# Editing an antibody against a RelE/ParE family toxin

The target is a type II toxin-antitoxin system RelE/ParE family toxin from Gammaproteobacteria.

Target sequence: MYEVKFSKKASKAYKKLPGDVRIRIDQKLNYLRNSPRGPDTKKLAGMQNAYRTRVGTYRIVYEIEDEKLIVWIVDVGHRSSIYQ

Starting antibody Fv, numbered sequentially along each chain: VH: QVQLVQSGAEVKKPGASVKVSCKASGYTFDQVEMHWVRQAPGQGLEWMGYIEAFDGETKYNEKFKGKATMTSDTSASTAYMELSSLRSDDTAVYYCARQKFFLRRFDYWGQGTTVTVSS VL: DIVMTQSPSTLSASVGDRVTITCKASQSVSIFLAWYQQKPGKAPKLLISDASTLQSGVPSRFSGSGSGTEFTLTISSLQPDDFATYFCQQGYSTPYTFGQGTKLEIK

Predicted starting complex, target first:
């Protein structure tokens, strides 16, 4: 089971999410603890071991540190504010 | 190995203040919320609020705004809760409880601090 | 505030019995429901999170189910160590709220 941790940027962005969106984001974050490379994830080009997953129109961008069993949340936000 | 160790029992007179500490060990004291929960004698559990360990942001149950003040010292891995203007109905066991960021439940609890307010 | 109502308030049972405790929320809490065990003079201990996820180190005789407004905690075969008070807690919205507790007593 992976430990989920937030970058400072991601923590600030997470706190600004609408309450209904945050509920769904929280469910996805809990899922990533068990399955960080699930079927609705996409590996990001140009970044080693970095991924994106979807929650409706929102995106979670994260990096996986397998040796320490850590999932680093590097950004979260609406798809229009995340690189698309 | 996660441990939350709280300060010892307190006996106070009405009108006094008390500051309860909760020292964390066995994990990085960041990206967690330290929540405070009270249990009056023979009663159930009542959520008081939290402090976010990394940012120092707080959220209080409206019942305890003005009564409780939550602070933290990240360098000492310690959260604090101060209760002001104590009354006899503030007599309770006060727990600190850890919530990992986003998980919405308390995986580790301190041993509790009994605060007794009597004249 | 979301009101959490447990039933029964007290339950008498014998070692080996199967017991079920229910928790009802006054409005939907989705799956954000936790169960705790508390013994006299001790802090609560997390048993179940997210309605049905067993906490590491908790015996498999404990299980949880439900979503929305109605949830159950089941102990499939009671052991002497299981006589305690049990609380549910919603984590859907603040203020987080607890059920009033179910005291499980030896018959």
């Amino acid at each position: 089971m992976y430990e989920v941790k937030f970058s400072k940027k991601a923590s600030k962005a997470y706190k600004k999410l609408p309450g209904d969106v945050r509920i769904r984001i929280d469910q996805k974050l809990n899922y990533l603890r068990n399955s960080p490379r699930g079927p609705d994830t996409k590996k990001l080009a140009g970044m080693q071991n970095a991924y994106r997953t979807r929650v409706g129109t929102y995106r979670i961008v994260y990096e996986i540190e397998d040796e320490k069993l850590i999932v680093w949340i590097v950004d979260v936000g609406h798809r229009s504010s995340i690189y698309q | 190995q996660v441990q939350l160790v709280q300060s010892g029992a307190e006996v106070k007179k009405p009108g006094a203040s008390v500051k309860v500490s909760c020292k964390a060990s066995g994990y990085t004291f960041d990206q967690v919320e330290m929540h405070w929960v009270r249990q009056a004698p023979g009663q159930g559990l009542e959520w008081m609020g939290y402090i976010e360990a990394f940012d120092g942001e707080t959220k209080y149950n409206e019942k305890f705004k003005g009564k409780a003040t939550m602070t933290s010292d990240t360098s000492a891995s310690t959260a604090y809760m101060e209760l002001s203007s104590l009354r006899s109905d503030d007599t309770a066991v006060y727990y600190c409880a850890r919530q990992k960021f986003f998980l919405r439940r308390f995986d580790y609890w301190g041993q509790g601090t009994t605060v007794t307010v009597s004249s | 505030d979301i009101v959490m109502t447990q039933s029964p308030s007290t339950l008498s049972a014998s070692v080996g019995d199967r017991v079920t405790i229910t928790c009802k929320a006054s409005q939907s809490v989705s799956i954000f429901l936790a169960w705790y065990q508390q013994k006299p003079g001790k802090a609560p201990k997390l048993l179940i999170s997210d309605a049905s996820t067993l906490q590491s180190g908790v015996p498999s005789r404990f299980s949880g189910s439900g979503s929305g407004t109605e949830f159950t905690l089941t102990i499939s075969s009671l052991q002497p160590d299981d006589f305690a008070t049990y609380f549910c807690q919603q984590g859907y919205s603040t203020p987080y709220t607890f059920g009033q507790g179910t005291k499980l007593e030896i018959k």

All structures and binding outcomes here are computed, and none has been tested by experiment.

## The heavy loops and the target's strand and helices

Problem: What do heavy Q31R, heavy F54Y and light F32H do together?

Solution: They bring a large predicted loss against the starting design, our first reference. Originally, heavy Q31 hydrogen-bonds to the backbone of target F6, heavy F54 rests against target K8, and light F32 covers target I23 and Q27. The variant cannot be placed reliably, and no single edit can be blamed.

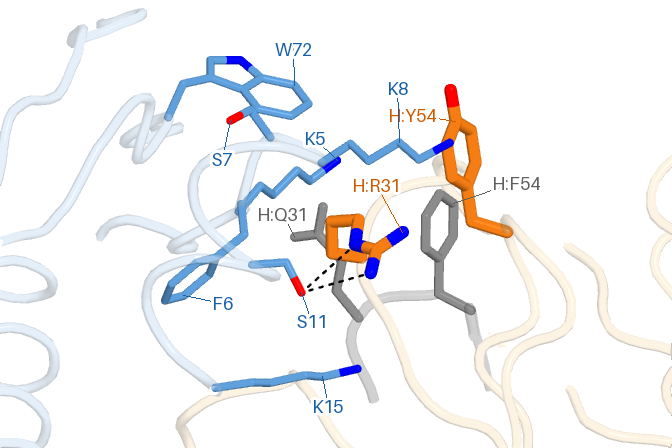
Heavy Q31R and F54Y near target F6 and K8, with old side chains gray, new ones orange and target residues blue. The close-ups each come from a single predicted structure, whose polar contacts are dashed; only those that persist from model to model count as bonds in the text.

Problem: Can histidine stand in for arginine in heavy R104H?

Solution: Binding is predicted to weaken greatly. Heavy R104 lies against target I23 and forms a salt bridge with D26. The new arrangement is uncertain, but histidine, shorter and mostly neutral, probably cannot keep that bridge.

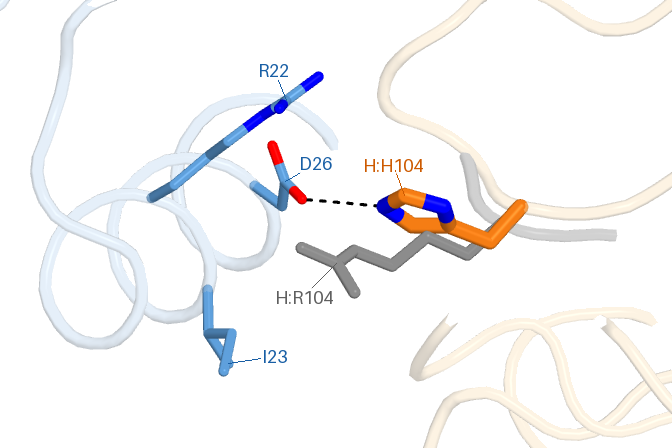
Heavy R104H beside target R22, I23 and D26.

Problem: How does heavy Q31H fare?

Solution: The predicted loss is large, with no dependable model of the complex. A rigid ring may be unable to reproduce glutamine's hydrogen bond to the target F6 backbone.

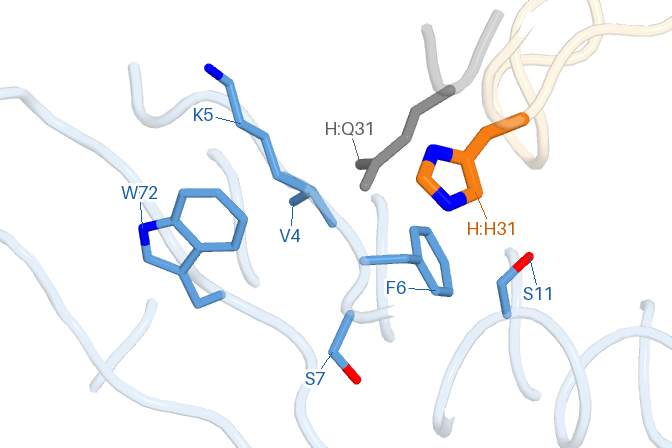
Heavy Q31H near target K5, F6 and S7.

Problem: What follows from heavy K100L?

Solution: It is predicted to weaken binding. Heavy K100 pairs with the opposite charge of target E3, which leucine cannot do. That is a plausible cause, though the variant's placement is unresolved.

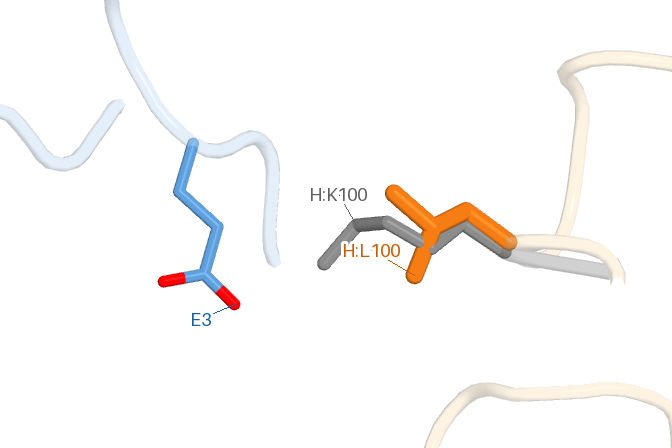
Heavy K100L beside target E3.

Problem: What about combining heavy F102L with light I31T and F32V?

Solution: This trial gives a large predicted loss. In the reference, heavy F102 nestles among target V4, F6, D26, L29, N30 and R33, light F32 covers target I23 and Q27, and light I31 grazes that same Q27. Removing both rings may cost buried surface, but no trustworthy structure emerges to show it.

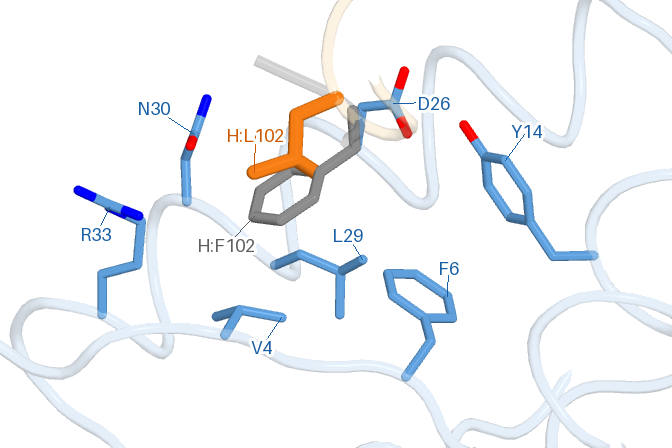
Heavy F102L among target V4, F6, D26, L29, N30 and R33.

Problem: How does methionine behave in heavy Q31M?

Solution: Predicted binding falls steeply, and the bound arrangement is unclear. Methionine is about glutamine's size but lacks its amide, suggesting that the hydrogen bond to target F6 matters.

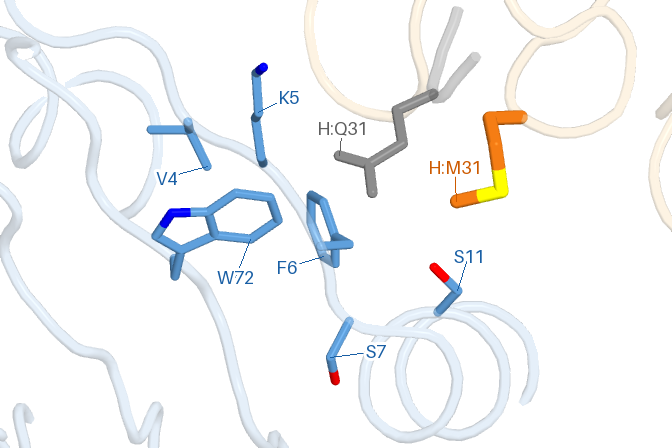
Heavy Q31M near target K5, F6 and S7.

Problem: What happens when heavy F101R trades a ring for a charge?

Solution: The result is a predicted gain, and this variant becomes the reference. Phenylalanine lay against target F6, S11, Y14 and K15. Arginine keeps the F6 and Y14 contacts and hydrogen-bonds to S11, so its long stem and polar tip may suit this mixed surface. Heavy F54 also reaches target S11, although heavy Q31 loses its packing against target F6 and heavy E52 its salt bridge to target K15.

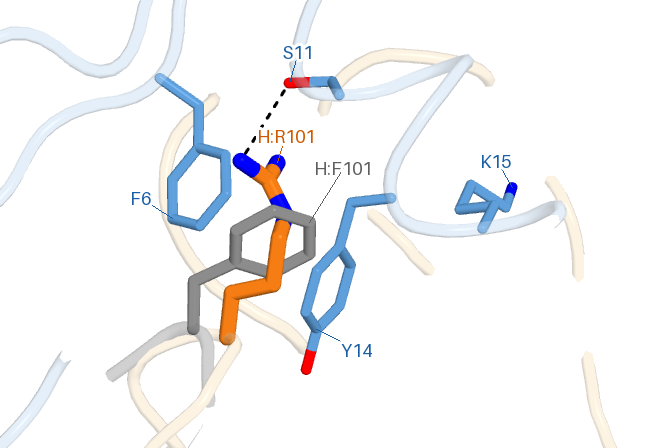
Heavy F101R with target F6, S11, Y14 and K15.

## The light chain along target I23 and Q27

Problem: What does light I31N change?

Solution: It is predicted to strengthen binding and joins the reference. Both side chains only skim target Q27, so local contacts do not explain the gain. Elsewhere, heavy Q31 packs against target F6 again, heavy E52 recovers its bridge to target K15, and heavy R104 settles against target I23, perhaps reflecting a small shift in fit.

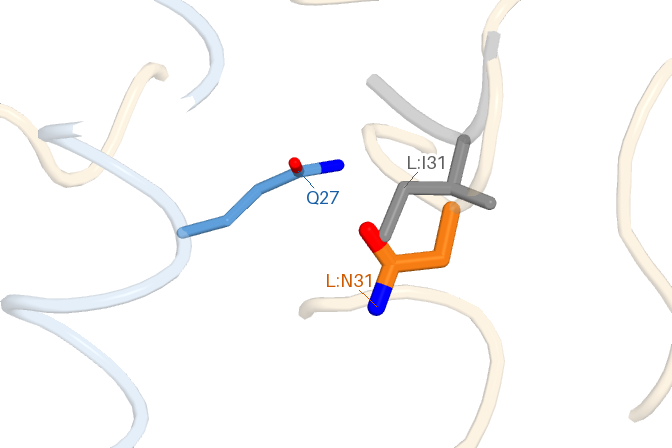
Light I31N beside target Q27.

Problem: How do heavy R105D, light N31D and light Y92V work together?

Solution: A large predicted loss follows. Heavy R105 sat near the like charge of target R33, and that repulsion goes, but neither new aspartate finds a lasting partner. Light V92 only brushes target I23, where tyrosine packed. Heavy Q31 and L103 lose their packing on target F6 and R33, and heavy E52 loses its salt bridge.

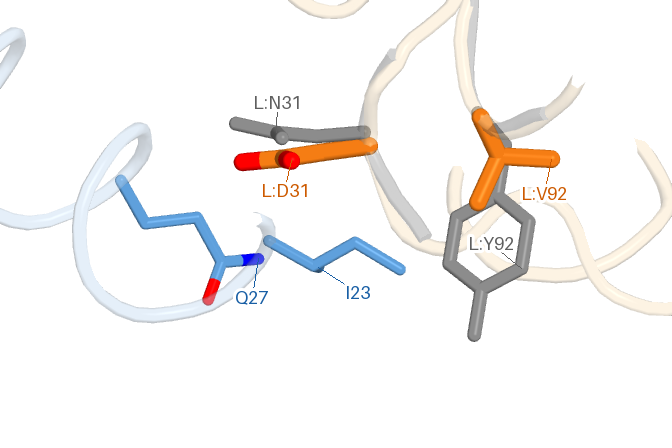
Light Y92V and N31D near target I23 and Q27.

## The patch around target S11, Y14 and K15

Problem: What comes of heavy Q31N, F54E and R101Y?

Solution: Binding is predicted to weaken sharply. Heavy N31 preserves glutamine's contacts, and heavy Y101 keeps arginine's while adding target K15. However, heavy E54 has no stable contact where phenylalanine lay against target S11 and K12, and heavy E57 loses its salt bridge to target K15. Those losses may contribute.

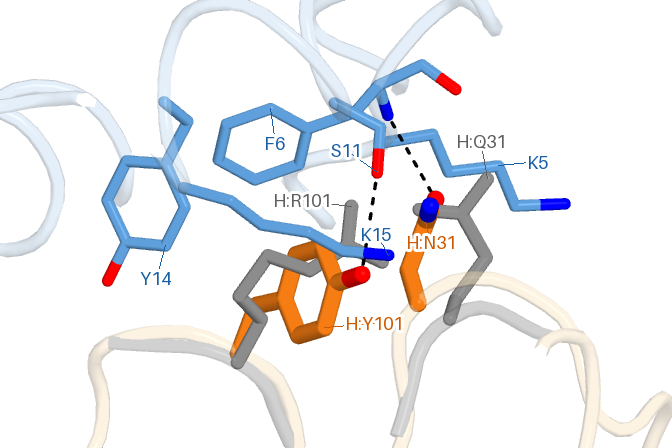
Heavy R101Y and Q31N with target F6, S11, Y14 and K15.

Problem: And heavy Q31N with heavy K100Q and R101L?

Solution: Together they produce a large predicted loss. Heavy N31 again holds target F6, but heavy Q100 gives up the salt bridge to target E3. Heavy L101 still meets target F6 and Y14, without the hydrogen bond to S11. Heavy F54 also leaves target S11, and heavy E57 loses its bridge.

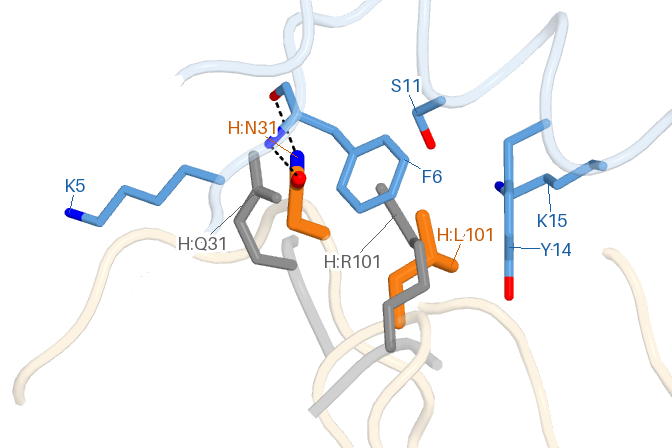
Heavy R101L and Q31N near target F6, S11 and Y14.

Problem: Where do heavy F54Y, heavy R101I and light D50T lead?

Solution: They lead to a large predicted loss. Heavy Y54 lets go of target S11 and K12. Heavy I101 loses the hydrogen bond to target S11 but makes a backbone one to Y14, while light T50 touches target N30 without aspartate's hydrogen bond. New bonds from heavy F102 and R105 to target N30 apparently do not compensate.

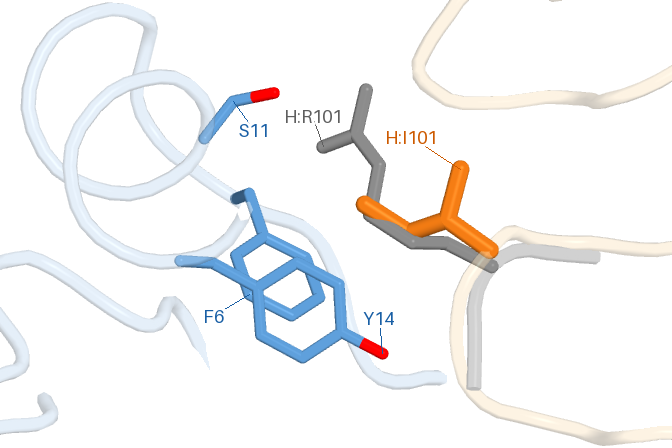
Heavy R101I with target F6, S11 and Y14.

Problem: What does heavy R101Y do alone?

Solution: It is predicted to weaken binding. Tyrosine retains arginine's contacts and adds a hydrogen bond to target K15, so bonding to S11 is not enough. The cost may fall on its neighbours: heavy F54 parts from target S11 and K12, and heavy E57 no longer bridges to target K15.

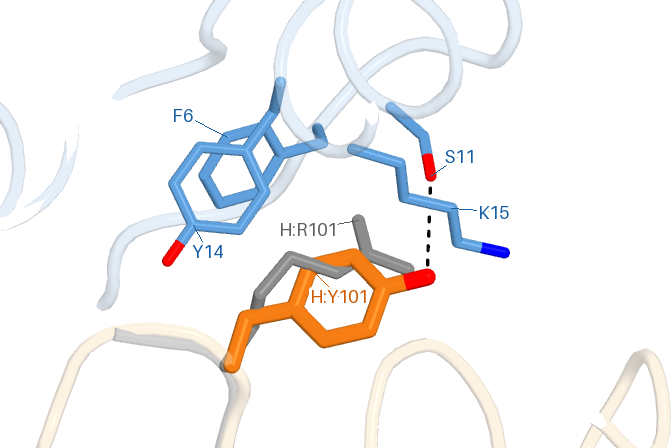
Heavy R101Y beside target F6, S11, Y14 and K15.

## The target's Q27 helix and neighbouring strand

Problem: What is the effect of light S30N?

Solution: Predicted binding is about the same, and the reference stays. Serine's hydrogen bond to target Q27 gives way to glancing contact with I23 and Q27, suggesting that this bond is dispensable.

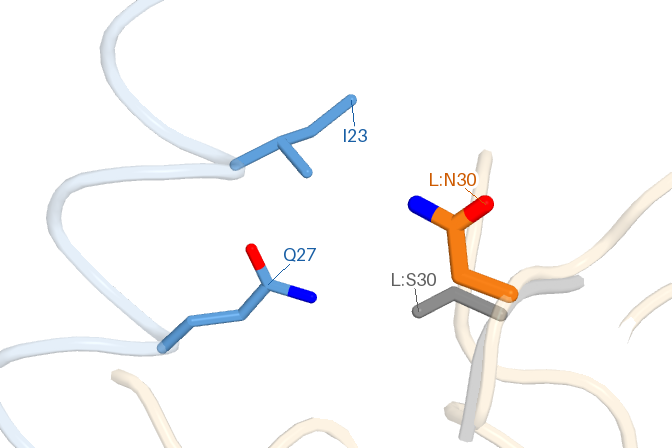
Light S30N near target I23 and Q27.

Problem: How does a different ring fare in heavy F102H?

Solution: The predicted loss is large. Histidine stays against target V4, D26 and L29 and hydrogen-bonds to N30, but drops F6 and R33. Heavy Q31 loses its packing too. This partly hydrophobic pocket seems to prefer the larger, nonpolar ring.

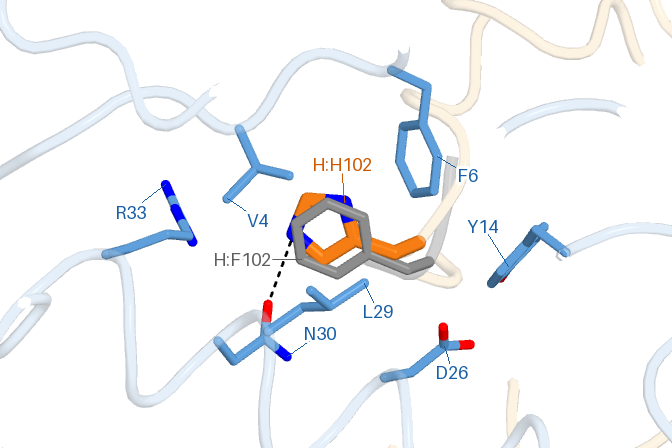
Heavy F102H among target V4, F6, D26, L29, N30 and R33.

Problem: What does heavy Q31M do in the current reference?

Solution: Once more, binding is predicted to weaken greatly. Methionine lies against target F6 without the backbone hydrogen bond, supporting the idea that the amide matters. Heavy R101 gains packing against target S11, while heavy F54 loses target K12.

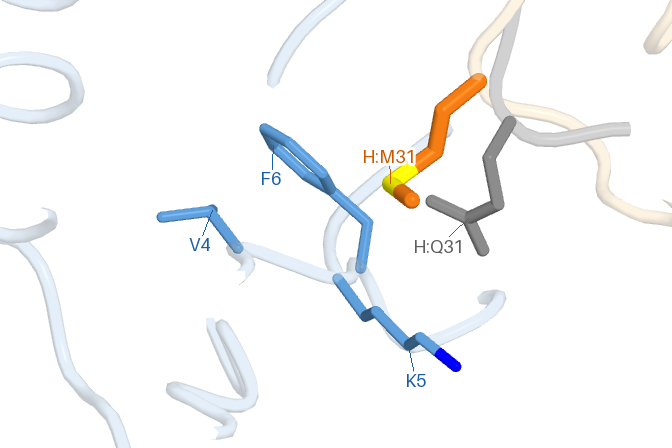
Heavy Q31M beside target V4, K5 and F6.

## The first and second heavy loops

Problem: What results from heavy E52D, heavy F54E and light S30I?

Solution: The trial yields a predicted gain, and all three edits enter the reference. Heavy D52 keeps the salt bridge to target K15 without glutamate's packing. Heavy E54 exchanges packing against target S11 and K12 for a hydrogen bond to S11. Light I30 loses serine's bond and just grazes target I23 and Q27. Added negative charge may suit the lysine-rich patch, where heavy R101 now approaches target K15, but no edit can be credited alone.

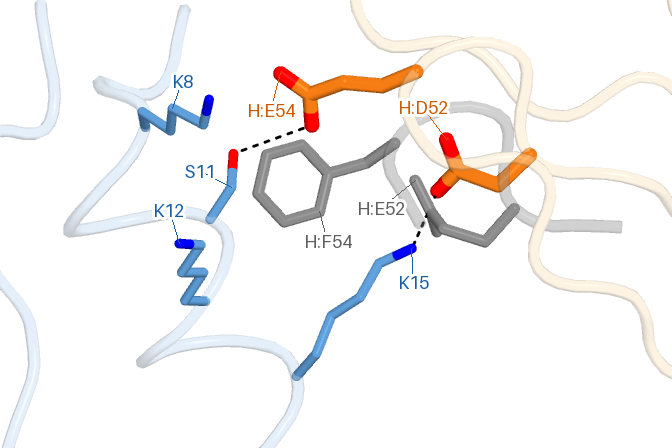
Heavy F54E and E52D with target K8, S11, K12 and K15.

Problem: How does heavy F29V compare?

Solution: Predicted binding is essentially unchanged, and the edit is not kept. Neither side chain stays in contact with the target.

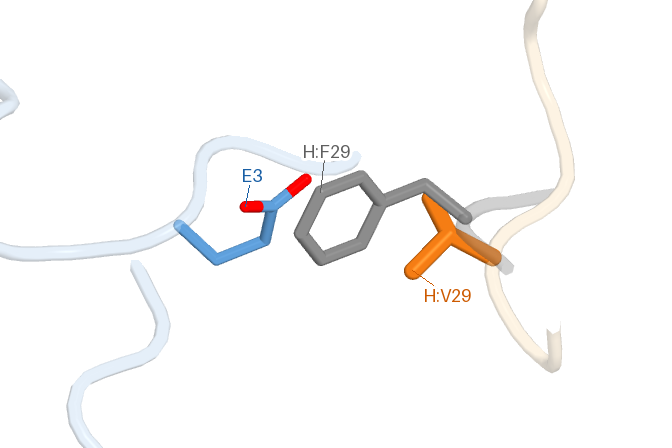
Heavy F29V shown with target E3.

## What this target wants

The best design carries heavy E52D, F54E and F101R with light S30I and I31N. It shows a large predicted gain over the start, and its interface is modelled with confidence.

Final sequence: VH: QVQLVQSGAEVKKPGASVKVSCKASGYTFDQVEMHWVRQAPGQGLEWMGYIDAEDGETKYNEKFKGKATMTSDTSASTAYMELSSLRSDDTAVYYCARQKRFLRRFDYWGQGTTVTVSS VL: DIVMTQSPSTLSASVGDRVTITCKASQSVINFLAWYQQKPGKAPKLLISDASTLQSGVPSRFSGSGSGTEFTLTISSLQPDDFATYFCQQGYSTPYTFGQGTKLEIK

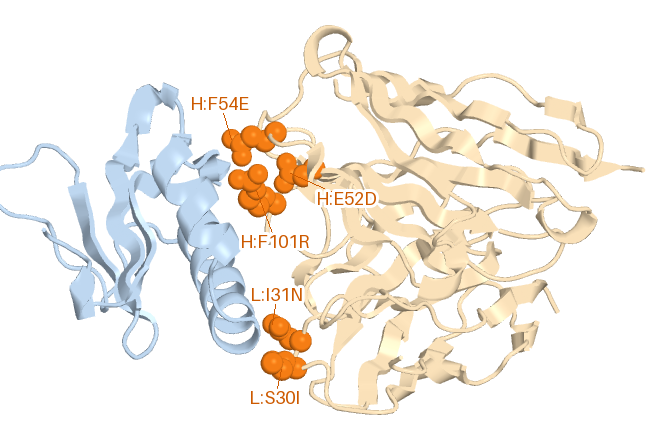
The final complex, with the target pale blue, the binder pale orange and side chains that differ from the start as orange spheres.

The predictions favor a third heavy loop with phenylalanine at 102, filling the pocket around target V4, F6 and L29, and an arginine on either side. Heavy R101 spans target F6, S11 and Y14, while heavy R104 pairs with target D26. They also favor glutamine at heavy 31 to bond with the target F6 backbone, and acidic residues at heavy 52, 55 and 57 around target K15. Glutamate at heavy 54 appears in both a predicted gain and a predicted loss, so its value may depend on its neighbours.

On the light chain, asparagine is favored over isoleucine at 31, and position 30 seems tolerant. Light F32 and Y92 cover target I23, and light D50 bonds to target N30, though these were only edited in combinations.

The predictions argue against histidine at heavy 31, 102 or 104, methionine at heavy 31, and phenylalanine or tyrosine at heavy 101. They also prefer lysine to leucine at heavy 100, even though its bridge to target E3 is not among the final contacts.